Mutating a nanobody against an Acinetobacter HamA domain protein

The target is the anti-bacteriophage protein A/HamA C-terminal domain-containing protein from Acinetobacter.

Target sequence: MIESLCTLAEIQLDQHNFKVLELKDENFDALKNILVSEFPETYLSKSSFERTMSLLGQQAAYSKLKSKFPKGKKLRSGDVGEVISRTYIEKHLDYVVPIKKLQWRDHREMAMRGDDVIAIKIDGDDINFIKCEAKSVQSLNKKTLLEARKELDQHDGKPSPHSLDFIIERLYEIKNDELAEKLETHKYHKRIRKQDFSHLLFVFTKSNPNSLQKDAFEAYKGDFCQISVGLKTAKHQELVTSVFEELNSQYE

Starting nanobody, numbered sequentially along the chain: QVQLQESGGGLVQPGGSLRLSCAASGFTGRVLNMSWVRQAPGEGREWVSRIFIAFRLIYYADSVKGRFTIARDNVKNTLYLLMDSLKSDDTAVYYCAREVYDSSTRKVQEYWGQGTQVTVSS

Modelled complex:
Amino acid sequence: MIESLCTLAEIQLDQHNFKVLELKDENFDALKNILVSEFPETYLSKSSFERTMSLLGQQAAYSKLKSKFPKGKKLRSGDVGEVISRTYIEKHLDYVVPIKKLQWRDHREMAMRGDDVIAIKIDGDDINFIKCEAKSVQSLNKKTLLEARKELDQHDGKPSPHSLDFIIERLYEIKNDELAEKLETHKYHKRIRKQDFSHLLFVFTKSNPNSLQKDAFEAYKGDFCQISVGLKTAKHQELVTSVFEELNSQYE
Amino acid sequence: QVQLQESGGGLVQPGGSLRLSCAASGFTGRVLNMSWVRQAPGEGREWVSRIFIAFRLIYYADSVKGRFTIARDNVKNTLYLLMDSLKSDDTAVYYCAREVYDSSTRKVQEYWGQGTQVTVSS
Repeated sequence: MIESLCTLAEIQLDQHNFKVLELKDENFDALKNILVSEFPETYLSKSSFERTMSLLGQQAAYSKLKSKFPKGKKLRSGDVGEVISRTYIEKHLDYVVPIKKLQWRDHREMAMRGDDVIAIKIDGDDINFIKCEAKSVQSLNKKTLLEARKELDQHDGKPSPHSLDFIIERLYEIKNDELAEKLETHKYHKRIRKQDFSHLLFVFTKSNPNSLQKDAFEAYKGDFCQISVGLKTAKHQELVTSVFEELNSQYE
Repeated sequence: QVQLQESGGGLVQPGGSLRLSCAASGFTGRVLNMSWVRQAPGEGREWVSRIFIAFRLIYYADSVKGRFTIARDNVKNTLYLLMDSLKSDDTAVYYCAREVYDSSTRKVQEYWGQGTQVTVSS
């Protein structure tokens, strides 16, 4: 679990929560191993890997997966940020990120087109949502936080219609028809309400989040429940590099 | 020197449980999958369970589904087979095996342990 690898400080303001996590130096490899284990499915569906393995053998499946790994430093950092935030959501918030959008990246060295990252929790007939913004930066600055706030506030703080359509279409493609139909029905009947929807800002950084990110958290005056998480590590870029070195080694 | 060493076998009554371990050492190549295979007296080898490293894909033979669990510990470099609700039909020598990709030869090699005896008898 990510939180158990860190020291933790927490602030609760009404419905809003801010956590500062600092990775303990001795747990660098533990976090790296968690991330390395999550990356294959980030880029390639389990069923696609299984099909390639069945048709062409295990080495061909490994080659297909490895072909998805970006080489650019900036893309790698952003991808680590997305994977850490998704892992945090699923392990600590009890939501799922049902579509791993990097599986549909046009080219491994291209940034994804601007669909929102959306997490979902089914509670009977109700659906709760998280709109997530992840930032992975060596040095955190005010501009980064203002940009993240602006991105979360887009579309009146809700997911764009295109983001939901993307998710619904991908869910049908992977044969999760039950979830796809529930989402499509909610979208059609306009049942997504501010109270059913939270924002997550996840920052992975070398900087101390307990200053600028705390200030941004405390300054929020909007209507959406805010979850803000700052994961600090002294070795931010080294972790990114180590994850991809290990991935390339494992799938050579 | 590559080595796979099974342990944890023994005599158990029907309905009992055992945990098999397979400690690995000396491997320098990339492990592709790990498996448990068993051989009852006078019979050929029967696939029991397999884990593929990529995507943590786990497969079981129909005869053991719901009763056996395969697991691995990357820190200890050890593969486990947790066997519950054991039956006399489970009496066999249990082998761990793995396939390893060697980048220098560009070939997949298969490695086997020595086996550990499991006997289910009243």

All structures and binding effects here are computed rather than measured, and may be mistaken.

Q: The binder's R56, in the CDR2 loop, only grazes the target's S37. Is R56G likely to strengthen binding?

A: No, it probably weakens it, and the variant cannot be placed reliably on the target. So small a contact hardly explains this, though glycine may make the loop too flexible.

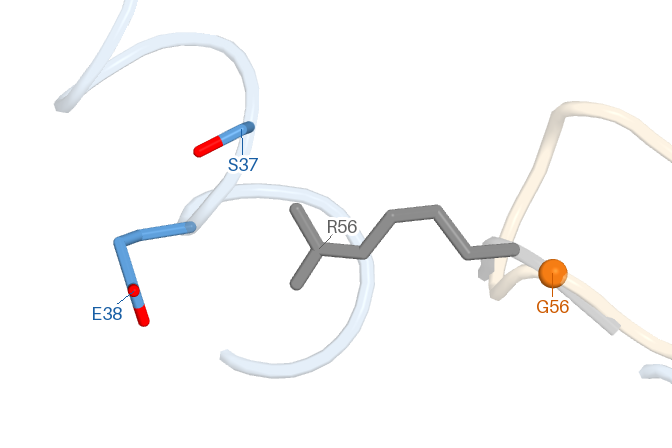
R56G near target S37 and E38, with the old side chain gray, the new one orange and target residues blue. Dashes in these pictures mark polar contacts in a single prediction; a bond that most other predictions lack is treated as absent in the text.

Q: F55, also in CDR2, rests against target P40, E41, L44, S45, K46 and F49. If I order F55L, should I expect better or worse binding?

A: Better; predicted binding improves greatly, and this becomes the working design. Leucine keeps P40, E41 and F49, and the binder shifts. Its R30 gains hydrogen bonds to target N33 and Q250, while its own N33 loses one to target Q58. The smaller side chain may let the whole interface settle more comfortably.

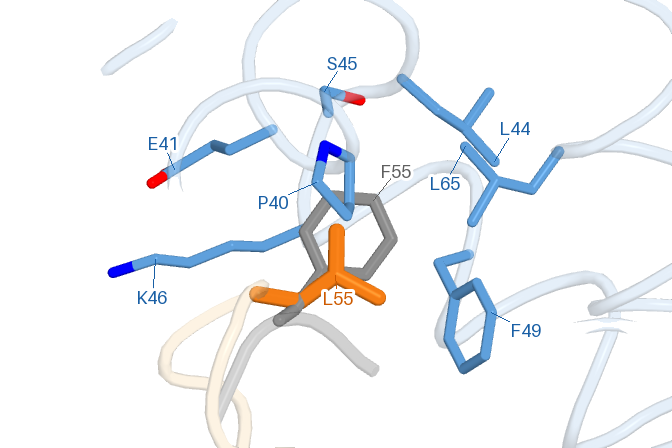
F55L among target P40, E41, L44, K46 and F49.

Q: Could you assess whether I58T, at a CDR2 residue that just brushes target E50, makes a better or a worse binder?

A: A far worse one, by prediction, with no dependable binding arrangement. The contacts don't explain it; perhaps isoleucine's hydrophobic bulk supports CDR2 itself.

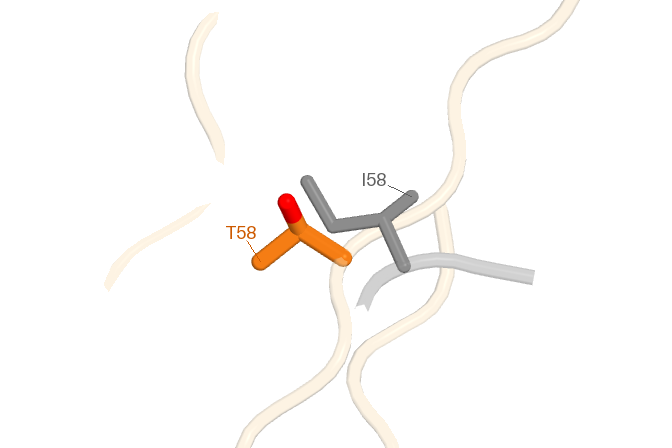
I58T, with no target residue near enough to draw.

Q: In CDR1, R30 hydrogen-bonds to target N33 and Q250 and forms a salt bridge with E246. The binder's L55 meets target P40, E41 and F49, and Y101 in CDR3 lies against target E246, S249 and Q250. Is combining R30Y, L55V and Y101T bad news for binding?

A: Yes, the prediction is very bad news. The binder shifts, Y30 touches Q250 without arginine's polar bonds, V55 meets target K46 and F49, and T101 hardly reaches Q250. Losing a charge pair and shortening two contact residues could all hurt, so no one mutation takes the blame.

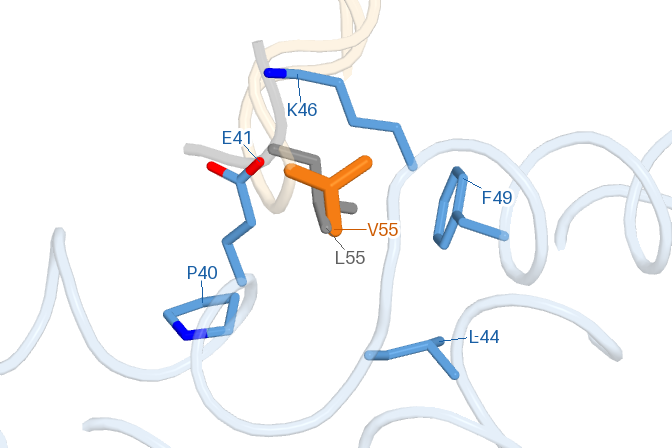
L55V beside target P40, E41, L44, K46 and F49.

Q: F52 in CDR2 nestles against target F49, M53, Q58 and Y62. Is F52Y likely to strengthen binding?

A: No, it probably weakens it severely, and no trustworthy complex emerges. Tyrosine adds only a hydroxyl, which suggests this largely hydrophobic patch lacks either room or a bonding partner for it.

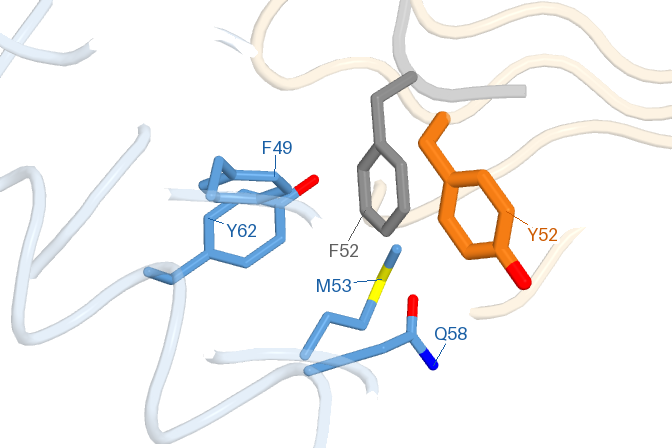
F52Y among target F49, M53, Q58 and Y62.

Q: I'm deciding whether to order A54G, which changes a CDR2 alanine touching target P40. Does it bind better or worse than the working design?

A: Worse; modelled binding drops. Glycine only skims target S37, P40 and Y251, and the binder's R30 loses its hydrogen bond to target Q250. Alanine's methyl group probably fills useful space and steadies the loop.

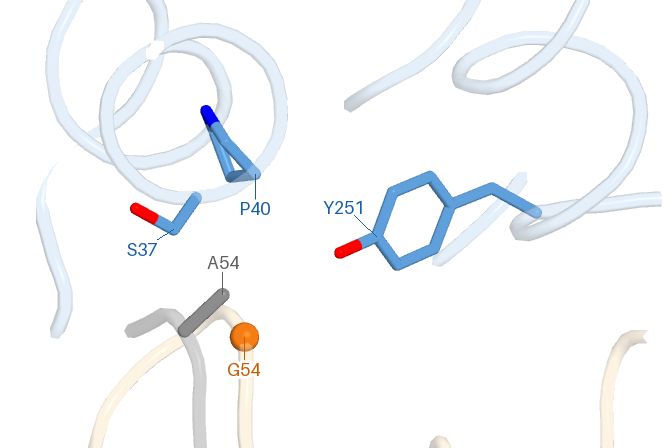
A54G near target S37, P40 and Y251.

Q: L57 in CDR2 leans on target F49 and E50. Would L57K make this a better or a worse binder?

A: A much worse binder is predicted, and its position on the target becomes uncertain. Lysine could in principle pair with E50, but its charge may sit poorly beside F49 and the target's K46.

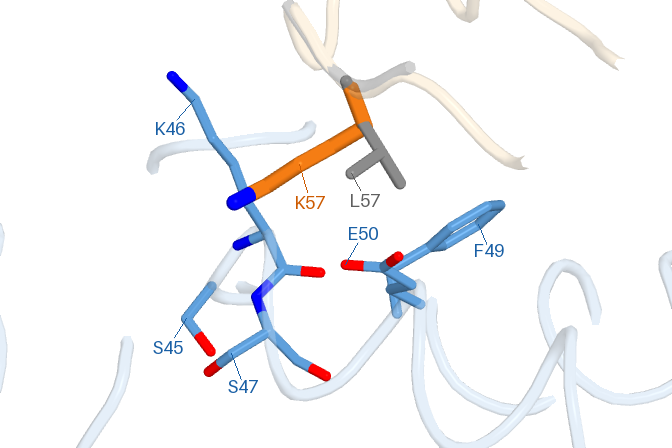
L57K laid onto the working design's pose, near target K46, F49 and E50.

Q: May I ask whether L55Y, replacing the CDR2 leucine against target P40, E41 and F49, is bad news for binding?

A: Yes, binding is expected to weaken. Tyrosine keeps those contacts, reaches target K46 and hydrogen-bonds to the backbone of P40 and L44. Elsewhere, however, the binder's R30 loses its hydrogen bonds to target N33 and Q250, and its E99 loses one to target Q58. As with phenylalanine, a ring here seems to buy local contacts at the expense of distant ones.

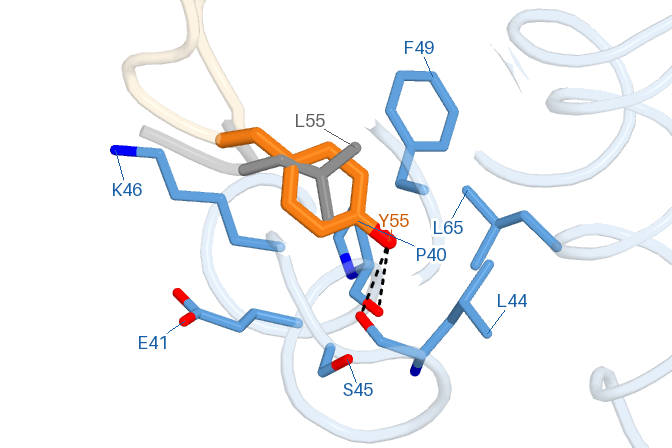
L55Y among target P40, E41, L44, K46 and F49.

Q: The binder's L55 touches target P40, E41 and F49. In CDR3, E99 hydrogen-bonds to target Q58 and Y62, and V108 contacts target Q250. Are L55F, E99S and V108I together likely to strengthen binding?

A: No, they probably weaken it greatly, leaving no convincing bound structure. Phenylalanine has already fared poorly at 55, and serine may be too short for glutamate's bonds, but the effects cannot be separated here.

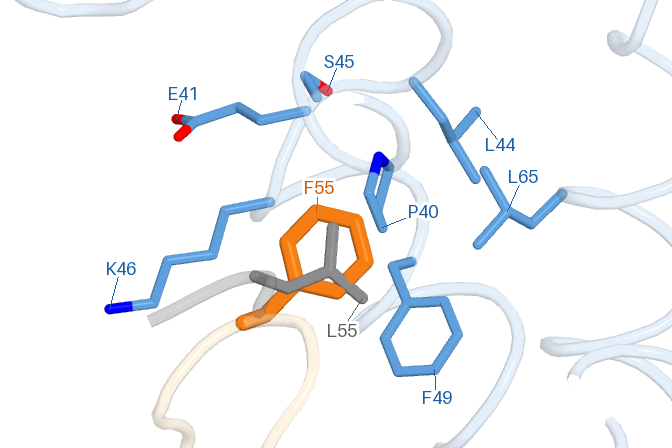
L55F among target P40, E41, L44, K46 and F49.

Q: S103 in CDR3 makes glancing contact with target E246. Before I order S103T, does it bind better or worse?

A: Neither; computed binding is about the same, so the working design still carries only F55L. Threonine meets E246 just as lightly, and its extra methyl group apparently adds little.

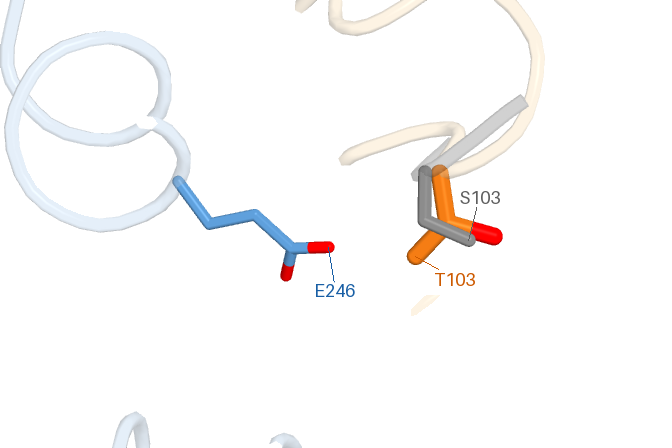
S103T beside target E246.

Q: The binder's R50, in CDR2, hydrogen-bonds to target Q58. Could you judge whether R50H gives a better or a worse binder?

A: A better binder, according to the prediction, and R50H joins the working design. Histidine trades the hydrogen bond for contact with target M53, while the binder's Y59 gains contact with target E50. A side chain less bulky than arginine may fit more easily here.

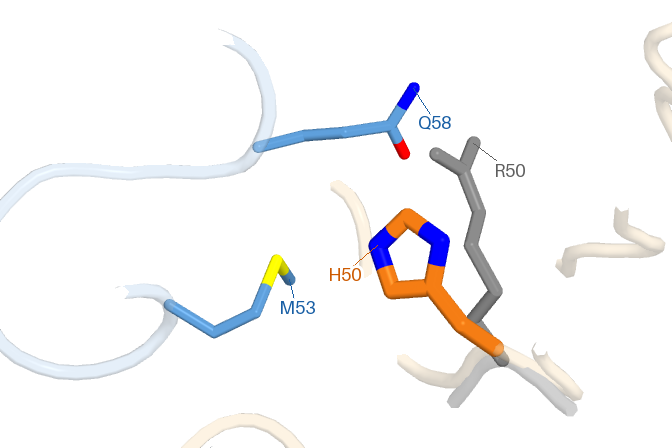
R50H beside target M53 and Q58.

Q: In CDR2, H50 touches target M53, A54 touches target P40, and L57 touches target F49 and E50. Is combining H50K, A54M and L57A bad news for binding?

A: No, it is predicted to be good news, and all three enter the working design. K50 hydrogen-bonds to target Q58, M54 reaches target S37 as well as P40, and A57 keeps leucine's partners. New hydrogen bonds link the binder's I58 backbone, Y101 and S103 to target E50, S249 and E246, respectively. Some contacts go, including a backbone hydrogen bond between binder R56 and target K46. More bulk at 54 and less at 57 may seat the loop better, but no mutation can be credited alone.

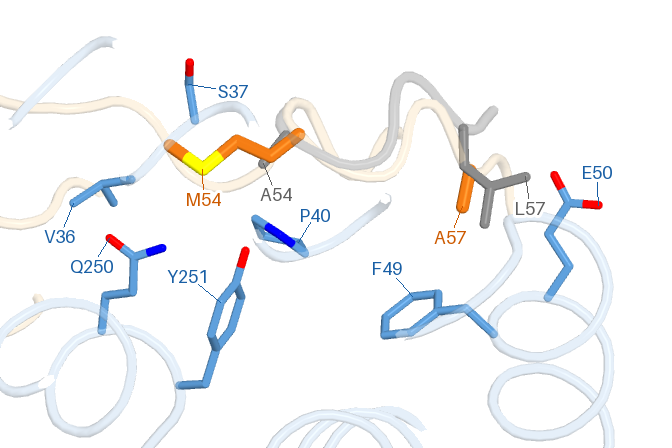
A54M and L57A near target S37, P40, F49 and E50.

Q: Y101 in CDR3 lies along target E246, S249 and Q250, hydrogen-bonding to S249. Is Y101H likely to strengthen binding?

A: No, it probably weakens it. Histidine keeps those contacts, but the binder's R30 loses its salt bridge to E246 and its hydrogen bond to Q250. The larger tyrosine ring may help hold that neighbouring network together.

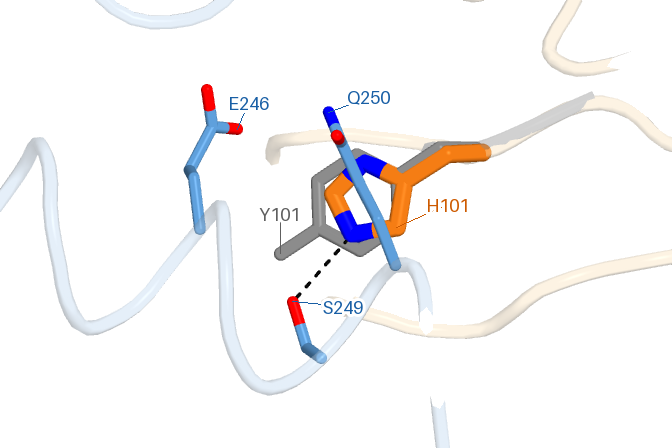
Y101H against target E246, S249 and Q250.

Q: I'm considering ordering L55N, at the CDR2 leucine now resting on target P40 and F49. Does it bind better or worse than the working design?

A: Worse; predicted binding drops sharply, with no clear way for the binder to sit. Asparagine is close to leucine in size but polar, so the proline and phenylalanine probably need a hydrophobic partner.

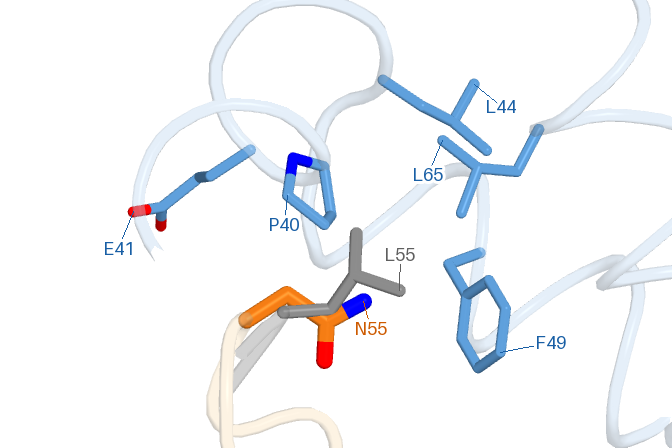
L55N laid onto the working design's pose, near target P40, E41, L44 and F49.

Q: Y59 in CDR2 covers target M53 and S54. In CDR3, E99 hydrogen-bonds to target Q58, and Y101 meets target E246, S249 and Q250. Do Y59F, E99G and Y101A together make a better or a worse binder?

A: A far worse binder, as modelled. F59 keeps only M53, G99 has no lasting contact, A101 scarcely reaches Q250, and the binder's S103 loses its hydrogen bond to E246. Stripping back CDR3 is a plausible cause, though Y59F may contribute.

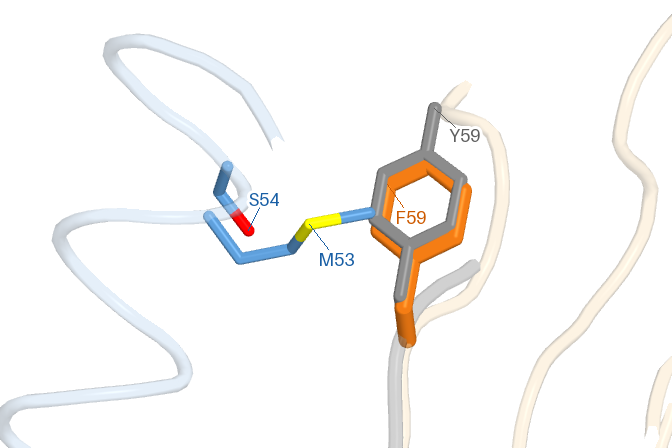
Y59F beside target M53 and S54.

Q: A57 in CDR2 sits against target F49 and E50. Is A57R bad news for binding?

A: Yes, a large loss is predicted, and no reliable complex is found. As with lysine, a long, positive side chain seems ill-suited to this spot near target K46, despite the neighbouring glutamate.

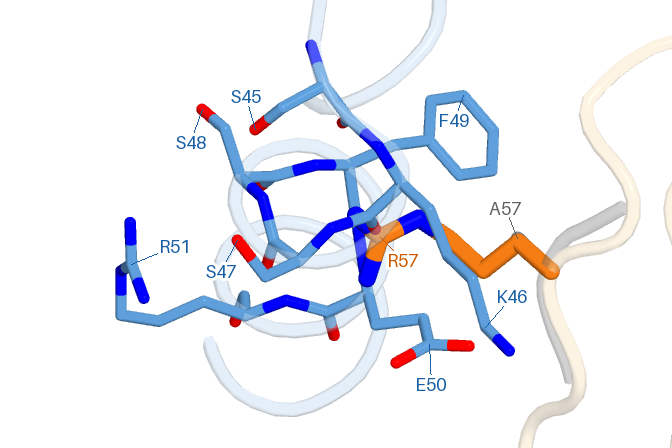
A57R laid onto the working design's pose, near target K46, F49, E50 and R51.

The best design overall carries R50K, A54M, F55L and L57A. It is predicted to bind far better than the starting nanobody, through a confidently modelled interface.

Final sequence: QVQLQESGGGLVQPGGSLRLSCAASGFTGRVLNMSWVRQAPGEGREWVSKIFIMLRAIYYADSVKGRFTIARDNVKNTLYLLMDSLKSDDTAVYYCAREVYDSSTRKVQEYWGQGTQVTVSS

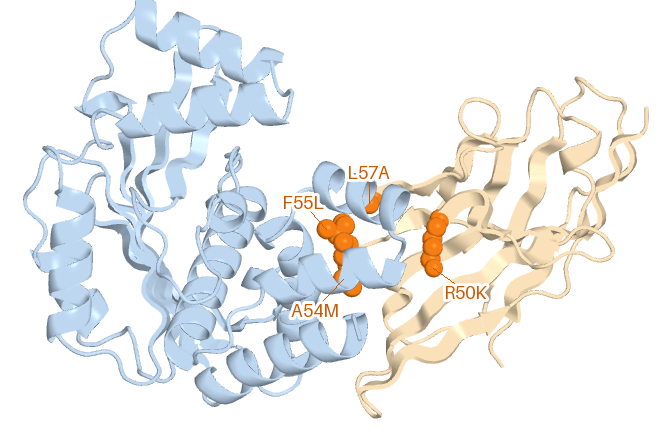
The whole final complex, with the target pale blue, the binder pale orange and side chains that differ from the start as orange spheres.

The predictions favor a closely fitted hydrophobic CDR2 against the target's P40, F49, M53 and Y62. On the binder, that means phenylalanine at 52 and a medium-sized nonpolar residue at 55, where leucine gives the largest single gain. Lysine at 50, methionine at 54 and alanine at 57 are favored as a set. Around this core, the predictions favor polar anchors: R30 reaching target N33, E246 and Q250, E99 bonding to target Q58, and the Y101 ring lying along target E246, S249 and Q250.

They argue against rings or asparagine at binder position 55, an added hydroxyl at 52, long positive side chains at 57, glycine at 54 or 56, and a smaller residue at 101. R56 and I58 look worth keeping despite their faint early contacts, and any new contact should be weighed against what it costs elsewhere on the interface.